Researcher: The target is a bacterial glutathione S-transferase N-terminal domain-containing protein: MRVTDYPPPSSSSAGRSDPTSKAPVARQQVELYVTSWCPYCRKAEDFFRARGIPFKSYDIEKDNEAATRKNQLDKEGGVPFAVINGLTIHGFNPEVYADALRDSENAKIP

The starting nanobody, numbered sequentially along its chain, is: QVQLVESGGGLVQAGDSLRLACAASGITSSLDYMGWFRQAPGKEREYIARIDTRTGRTYYADSVKGRYTISRDNAKNTAYLQMNSLKPEDTANYYCAAAASYVRGGAYSMKTYWGQGTQVTVSS

A model of the two together, with the target as the first chain:
């Protein structure tokens, strides 16, 4: 399958970015490591945005500290790179992201 | 696995033109994009231009739009950056970048390869 451009996501929620939307999931910790020219990174961000899940997004081409941190965690090299409740996830797959959010206890698996 | 070598940097006067080249080697998979970034001392790296290797579509940052042109050699994995009407604020280390998309385990990723940079200094 040839990957050139992703269609724009249709999610246009009016929600504000709020780090805590619910008390039972107040411990959700989502970090994305991205670049400015990566279409899969935009889809990853849209995934959390559409679900109302707060996340931090680091552009590794602008944020040297984030780039260093990603290099220490990421043995493959590539974006998006996600850390969802401690679980590292390479690339964007919405089913994998959803599983990581549901299985927050599995975030302790090294 | 992919090496990028920039050339064409140097010292020029305001108003001059300069052409940078970026040759990619060691490629085992197709590249989706080639592009250019720049970084002045003490500043964040700035994404300035990109060319889609398959469609030829381009992107330019507002700071260089109308003055810079990115192009690609059809026969090689080589991208060029033509920089016209240079100003002292264009002084920076210029980095070539190339990006390849891949799918692993149903997950979509993009990997960026970087050159070592070439210095462009524009004196007034």
């Amino acid at each position: 399958m040839r990957v050139t451009d992703y269609p724009p996501p249709s999610s246009s929620s009016a929600g504000r970015s709020d780090p805590t939307s619910k008390a039972p999931v107040a411990r959700q910790q989502v970090e994305l490591y991205v670049t400015s020219w990566c279409p899969y990174c935009r889809k990853a961000e849209d995934f959390f945005r559409a679900r109302g899940i707060p996340f931090k997004s680091y552009d590794i081409e602008k944020d040297n500290e984030a780039a260093t941190r990603k290099n220490q965690l990421d043995k493959e090299g590539g974006v998006p790179f996600a850390v969802i409740n401690g679980l590292t996830i390479h690339g964007f797959n919405p089913e994998v992201y959803a599983d990581a959010l549901r299985d927050s206890e599995n975030a302790k698996i090294p | 696995q992919v090496q990028l070598v920039e050339s064409g940097g140097g010292l020029v006067q305001a108003g001059d033109s300069l052409r940078l080249a970026c040759a990619a080697s060691g490629i085992t998979s197709s590249l989706d994009y080639m592009g250019w970034f720049r970084q002045a001392p003490g500043k964040e790296r700035e994404y300035i231009a990109r060319i889609d290797t398959r469609t030829g579509r381009t992107y330019y940052a507002d700071s260089v739009k109308g003055r810079y042109t990115i192009s690609r050699d059809n026969a090689k994995n080589t991208a060029y950056l033509q920089m016209n009407s240079l100003k002292p604020e264009d002084t920076a280390n210029y980095y070539c970048a190339a990006a390849a998309s891949y799918v692993r385990g149903g997950a979509y990723s993009m990997k960026t390869y970087w050159g070592q940079g070439t210095q462009v200094t524009v004196s007034s």

Modeller: All structures and effects on binding here are computed, reflecting a model's judgement of the interface rather than measurements.

Researcher: What do the nanobody replacements D32H and Y108S do?

Modeller: Predicted affinity is essentially unchanged, so the start remains the incumbent. In CDR1, H32 only grazes target P39 and Y40. In CDR3, serine keeps Y108's packing against target Y40 and its backbone hydrogen bond with target F92, suggesting the ring is dispensable.

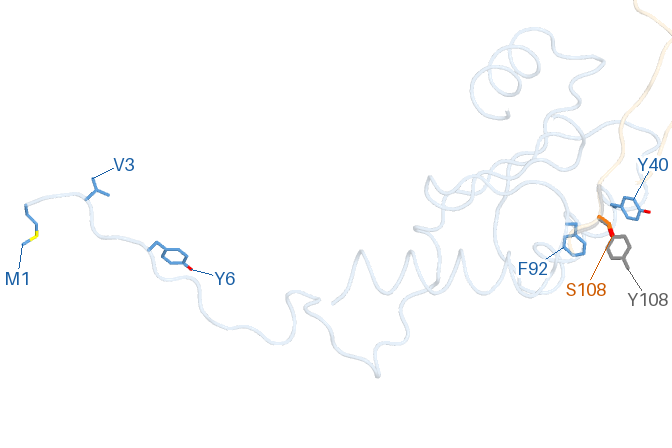
Y108S near target Y40 and F92, with the old side chain gray, the new orange and target residues blue. Here and below, any dashes link polar atoms that lie close in one sampled model; some don't hold up in repeat predictions, and the text doesn't count them.

Researcher: And D32T with R54Y in CDR2?

Modeller: This mutant is predicted to bind more tightly and becomes the incumbent. Neither position has a steady target contact before or after, so the cause is unclear. Elsewhere, binder R50 gains a hydrogen bond to target W37's backbone, and binder M110 trades packing on target P39 for W37.

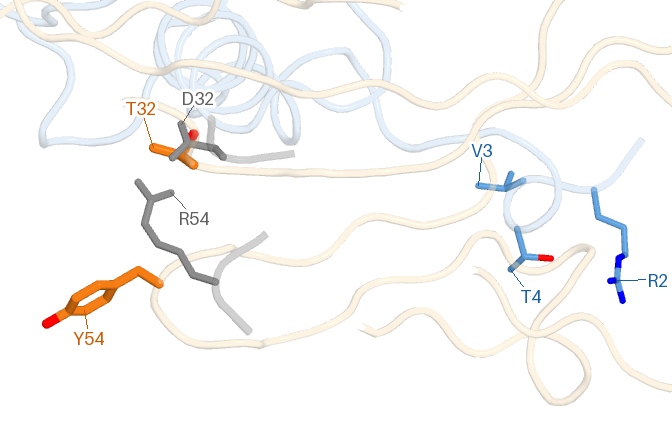
R54Y and D32T, with target R2, V3 and T4.

Researcher: What about A107E and T112P, both in CDR3?

Modeller: Predicted binding is much weaker. E107 extends alanine's contact with target G91 to N93 and V96. Proline, however, lacks T112's hydroxyl and gives up its hydrogen bond and most packing with target W37, a plausible cause. Binder R50's hydrogen bond also disappears.

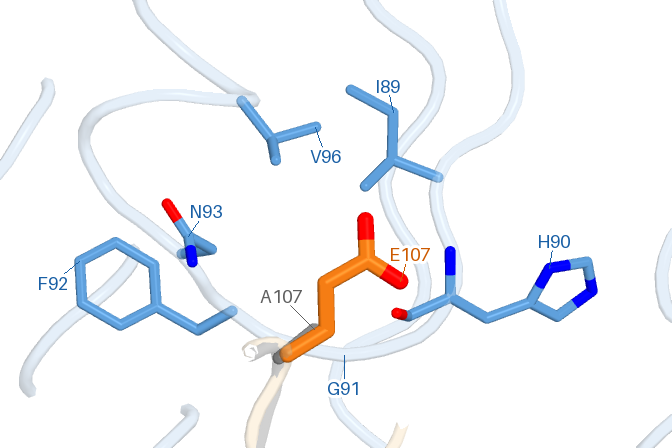
A107E near target G91, N93 and V96.

Researcher: How do A97L and Y102L in CDR3 fare?

Modeller: They underperform the incumbent in silico. A97's packing on target W37 and Y102's hydrogen bond to target G77's backbone both vanish. The pose shifts, and binder F37 and A99 also lose W37. Leucine may be too bulky at 97, and at 102 it has no hydrogen-bonding side chain.

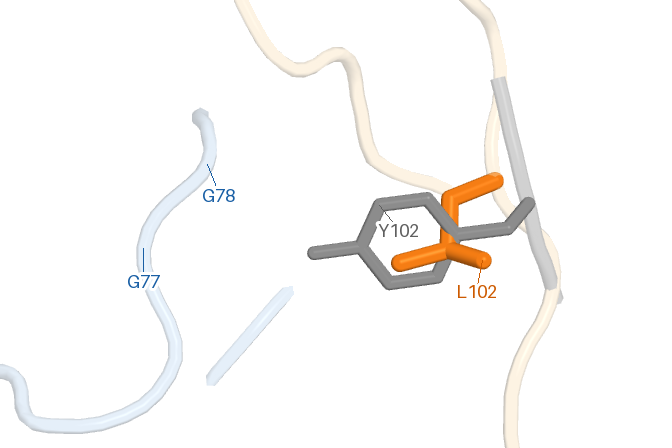
Y102L with target G77 and G78.

Researcher: Suppose A97G is paired with G106N, also in CDR3?

Modeller: Predicted affinity is far lower. Without alanine's methyl group, position 97 hardly reaches target W37. N106 keeps glycine's backbone hydrogen bond to target N93, but binder S101 and T112 lose theirs to target Y40 and W37. Either replacement could be responsible.

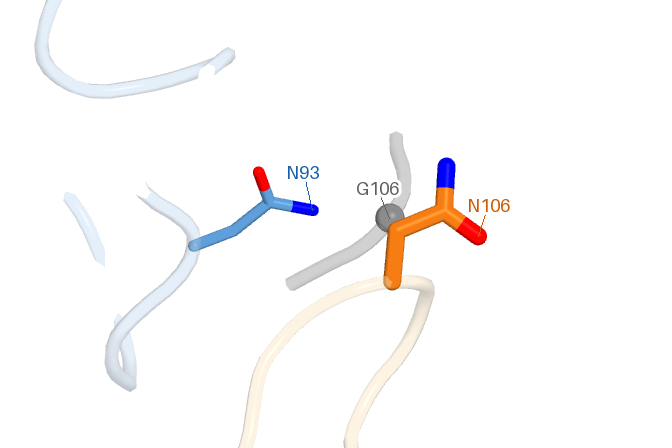
G106N with target N93.

Researcher: What happens with G35W in CDR1 and Y102Q?

Modeller: The pair is predicted to impair binding. W35 packs against target W37, which glycine only brushed, but the pose shifts and binder F37 and R50 lose that ring, perhaps crowded away. Q102 fails to keep tyrosine's hydrogen bond to target G77.

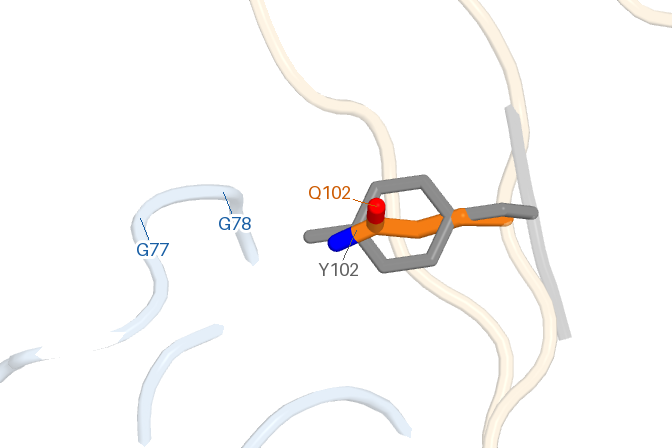
Y102Q with target G77 and G78.

Researcher: And the CDR3 neighbours Y108P and S109T?

Modeller: The mutant is predicted to bind more weakly. P108 preserves the contacts with target Y40 and F92, and T109 rests against target G78, where serine made only glancing contacts nearby. Binder R104 gains a salt bridge with target D74, but binder G106 loses its bond to target N93, suggesting an unfavourable loop rearrangement.

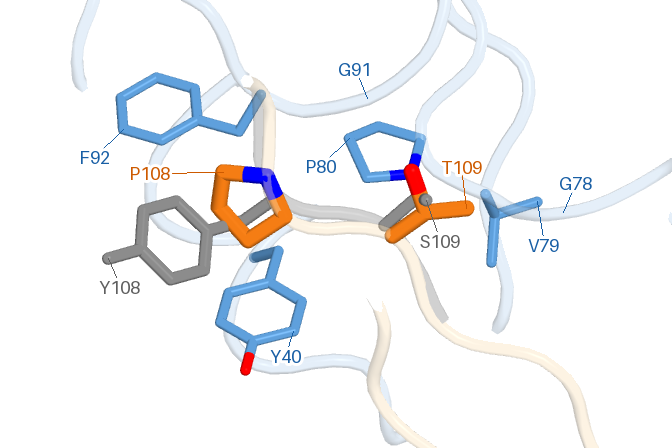
Y108P and S109T near target Y40, G78 and F92.

Researcher: What about G35R with S101G in CDR3?

Modeller: Predicted binding is far weaker. R35 reaches target W37 and forms a salt bridge with target E61, yet the pose shifts and binder F37 and R50 again lose W37. G101 also surrenders serine's hydrogen bond and packing with target Y40. Both crowding and lost contact may contribute.

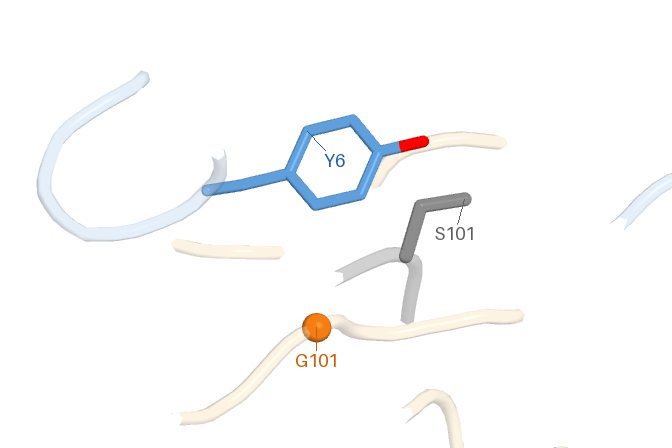
S101G with target Y6, the old binder overlaid on the new pose.

Researcher: What does Y108L do alone?

Modeller: Predicted affinity stays about level, and the incumbent stands. Leucine retains the packing on target Y40 and the bond with target F92, which, running between backbones, needs no particular side chain.

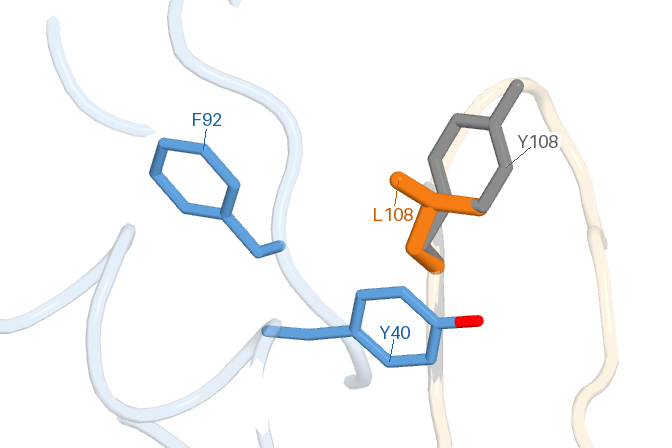
Y108L with target Y40 and F92.

Researcher: How about S101F and V103Y in CDR3?

Modeller: This mutant outperforms the incumbent in silico and takes its place. Phenylalanine exchanges serine's hydrogen bond to target Y40 for broader packing across target V3, P39 and Y40, while position 103 still has no steady contact. Covering that largely nonpolar patch may outweigh the hydrogen bonds that binder R50 and Y102 also lose, although neither replacement is isolated.

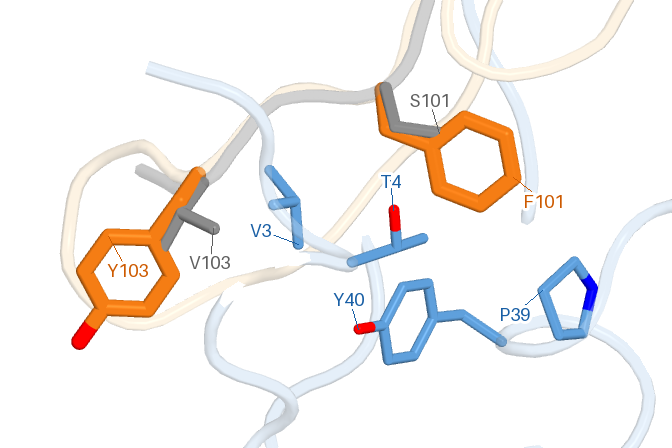
S101F and V103Y with target V3, P39 and Y40, the old binder overlaid on the new pose.

Researcher: And D52W in CDR2 with K111H in CDR3?

Modeller: They are predicted to impair binding severely. Position 52 makes no lasting contact either way, and H111 packs on target G77 and G78, where lysine merely skimmed G78. Binder Y47 loses target S36, but the contacts hardly explain so large a drop.

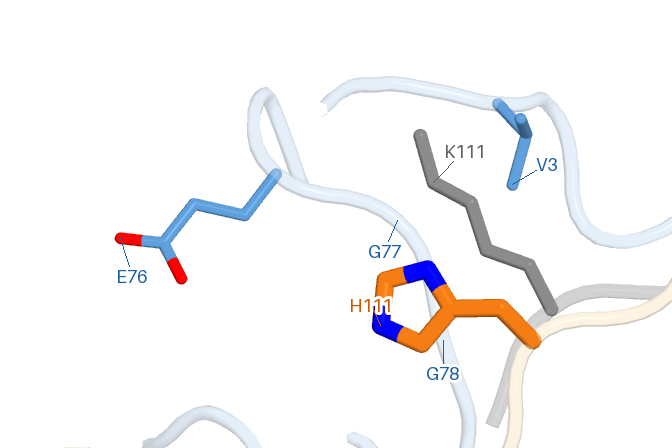
K111H near target G77 and G78.

Researcher: What if G35R accompanies G106E?

Modeller: Predicted affinity is much lower, and no reliable pose emerges, so new contacts cannot be assigned. The glycines lay beside target W37 and N93, and long charged side chains may not fit there.

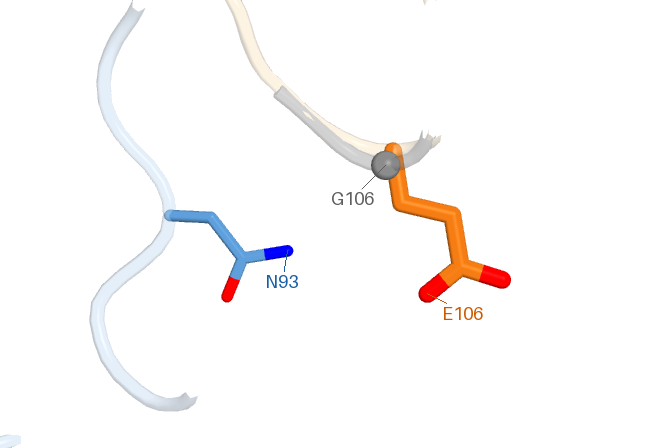
G106E with target N93.

Researcher: What do Y54F and Y108F change?

Modeller: Predicted binding is about the same, so the incumbent stays. Position 54 still lacks steady contact, and F108 engages target Y40 and F92 as tyrosine did. Neither hydroxyl appears necessary.

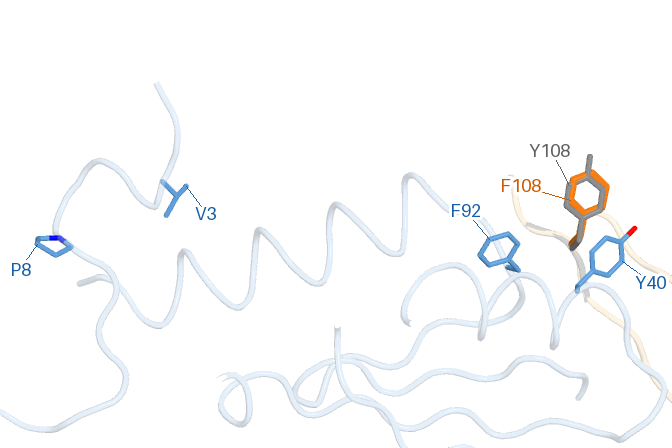
Y108F near target Y40 and F92.

Researcher: And A99Q alone, in CDR3?

Modeller: It underperforms badly in silico. Glutamine still packs on target W37, but binder E44, Y47 and F101 lose target K62, S36 and P39, respectively. The longer, polar side chain probably disturbs a close fit that alanine allows.

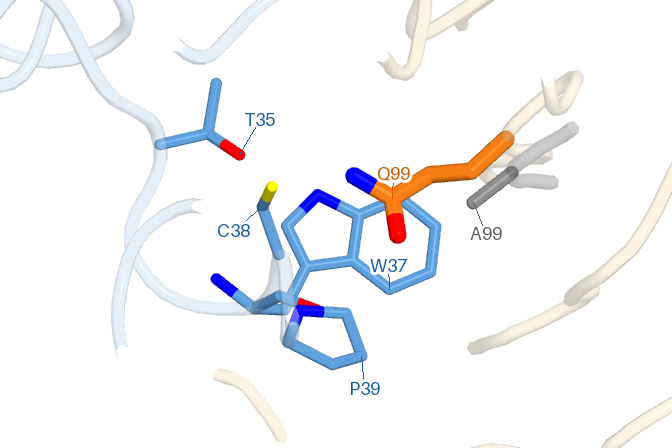
A99Q near target W37, C38 and P39.

Researcher: What about Y108I with M110D in CDR3?

Modeller: The mutant is predicted to bind far more weakly and has no trustworthy pose. M110 packed against target W37, C38 and V79, with a backbone hydrogen bond to V79. Since position 108 tolerates leucine, the likelier cause is aspartate's charge in that hydrophobic site.

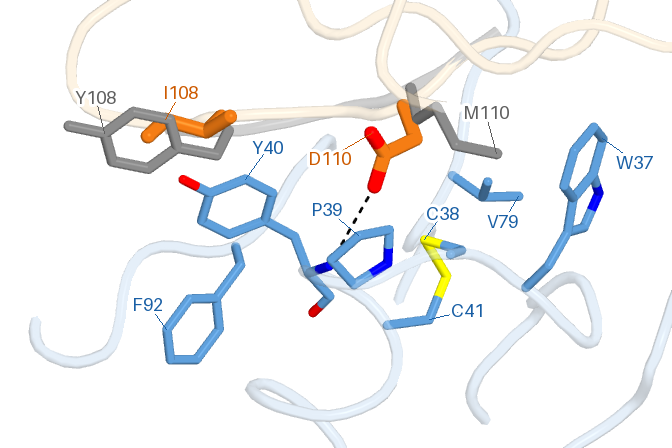
M110D and Y108I near target W37, C38, Y40, V79 and F92.

Researcher: What does the reversion T32D do?

Modeller: It is predicted to improve binding and gives a new incumbent. Neither residue contacts the target steadily, though binder Y102 regains its hydrogen bond to target G77, so the effect may be indirect. This hints that R54Y drove the earlier gain, albeit in a different background.

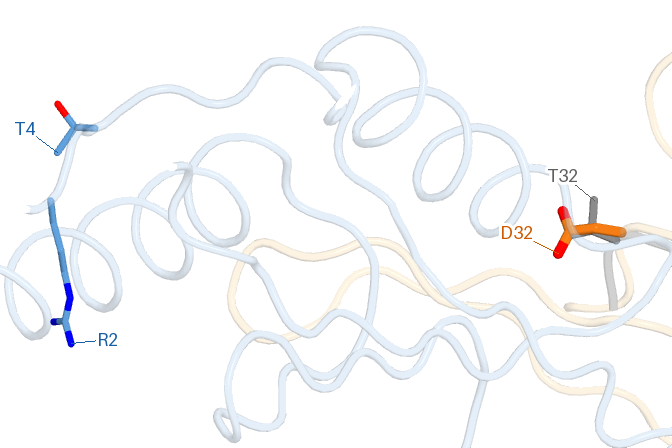
T32D with target R2 and T4.

Researcher: And F101Y with G106V?

Modeller: Predicted affinity is far lower, with no dependable pose. F101 covered target P39 and Y40, and G106 bonded to target N93. Every mutant replacing G106 fares very poorly, suggesting the loop needs glycine's flexibility, but each carries another replacement, so tyrosine's hydroxyl could matter too.

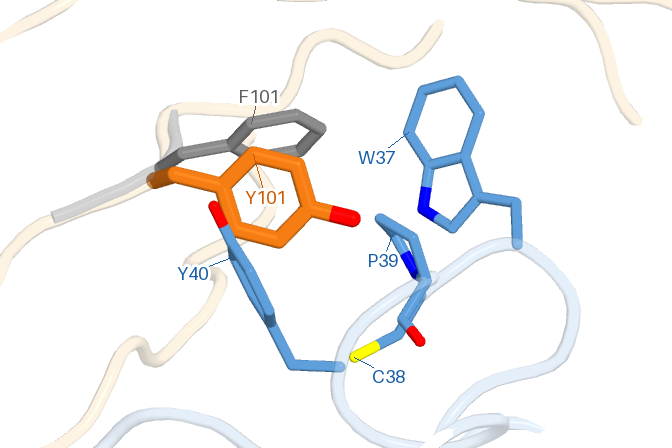
F101Y with target P39 and Y40, the mutant overlaid on the earlier design's pose.

Researcher: Which design is best overall?

Modeller: The T32D revertant, which differs from the start by R54Y, S101F and V103Y. Its predicted binding is much stronger than the start's, and its modelled interface is confident: QVQLVESGGGLVQAGDSLRLACAASGITSSLDYMGWFRQAPGKEREYIARIDTYTGRTYYADSVKGRYTISRDNAKNTAYLQMNSLKPEDTANYYCAAAAFYYRGGAYSMKTYWGQGTQVTVSS

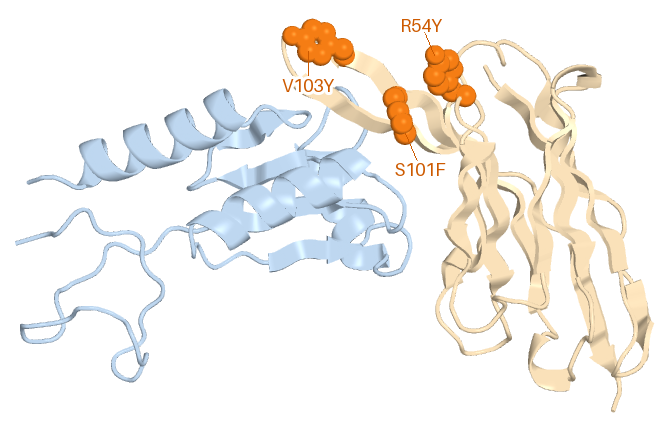
The final complex, target pale blue and binder pale orange, with side chains that differ from the start as orange spheres.

Researcher: What does this target want from a binder?

Modeller: The predictions favor a snug pocket around target W37. Binder Y33, F37, Y47 and R50 supply large side chains, A97 and A99 small ones, M110 a hydrophobic one, and T112 a hydrogen bond. They also favor a nonpolar ring at binder 101 over target P39 and Y40.

CDR3's backbone anchors the rest, with binder G106, Y108 and M110 bonding to target N93, F92 and V79. Binder Y102 hydrogen-bonds to target G77, and binder R104 pairs with target E76. Position 108 accepts varied side chains, while D32, Y54 and Y103 belong to the best design without steady contacts.

The clearest thing to avoid is glutamine at 99. On the less certain evidence of paired replacements, the predictions also disfavor bulk at 35, changes at 97, 102 or 106, charge at 110 and proline at 112. A new contact seems of little value if it disturbs the fit around target W37.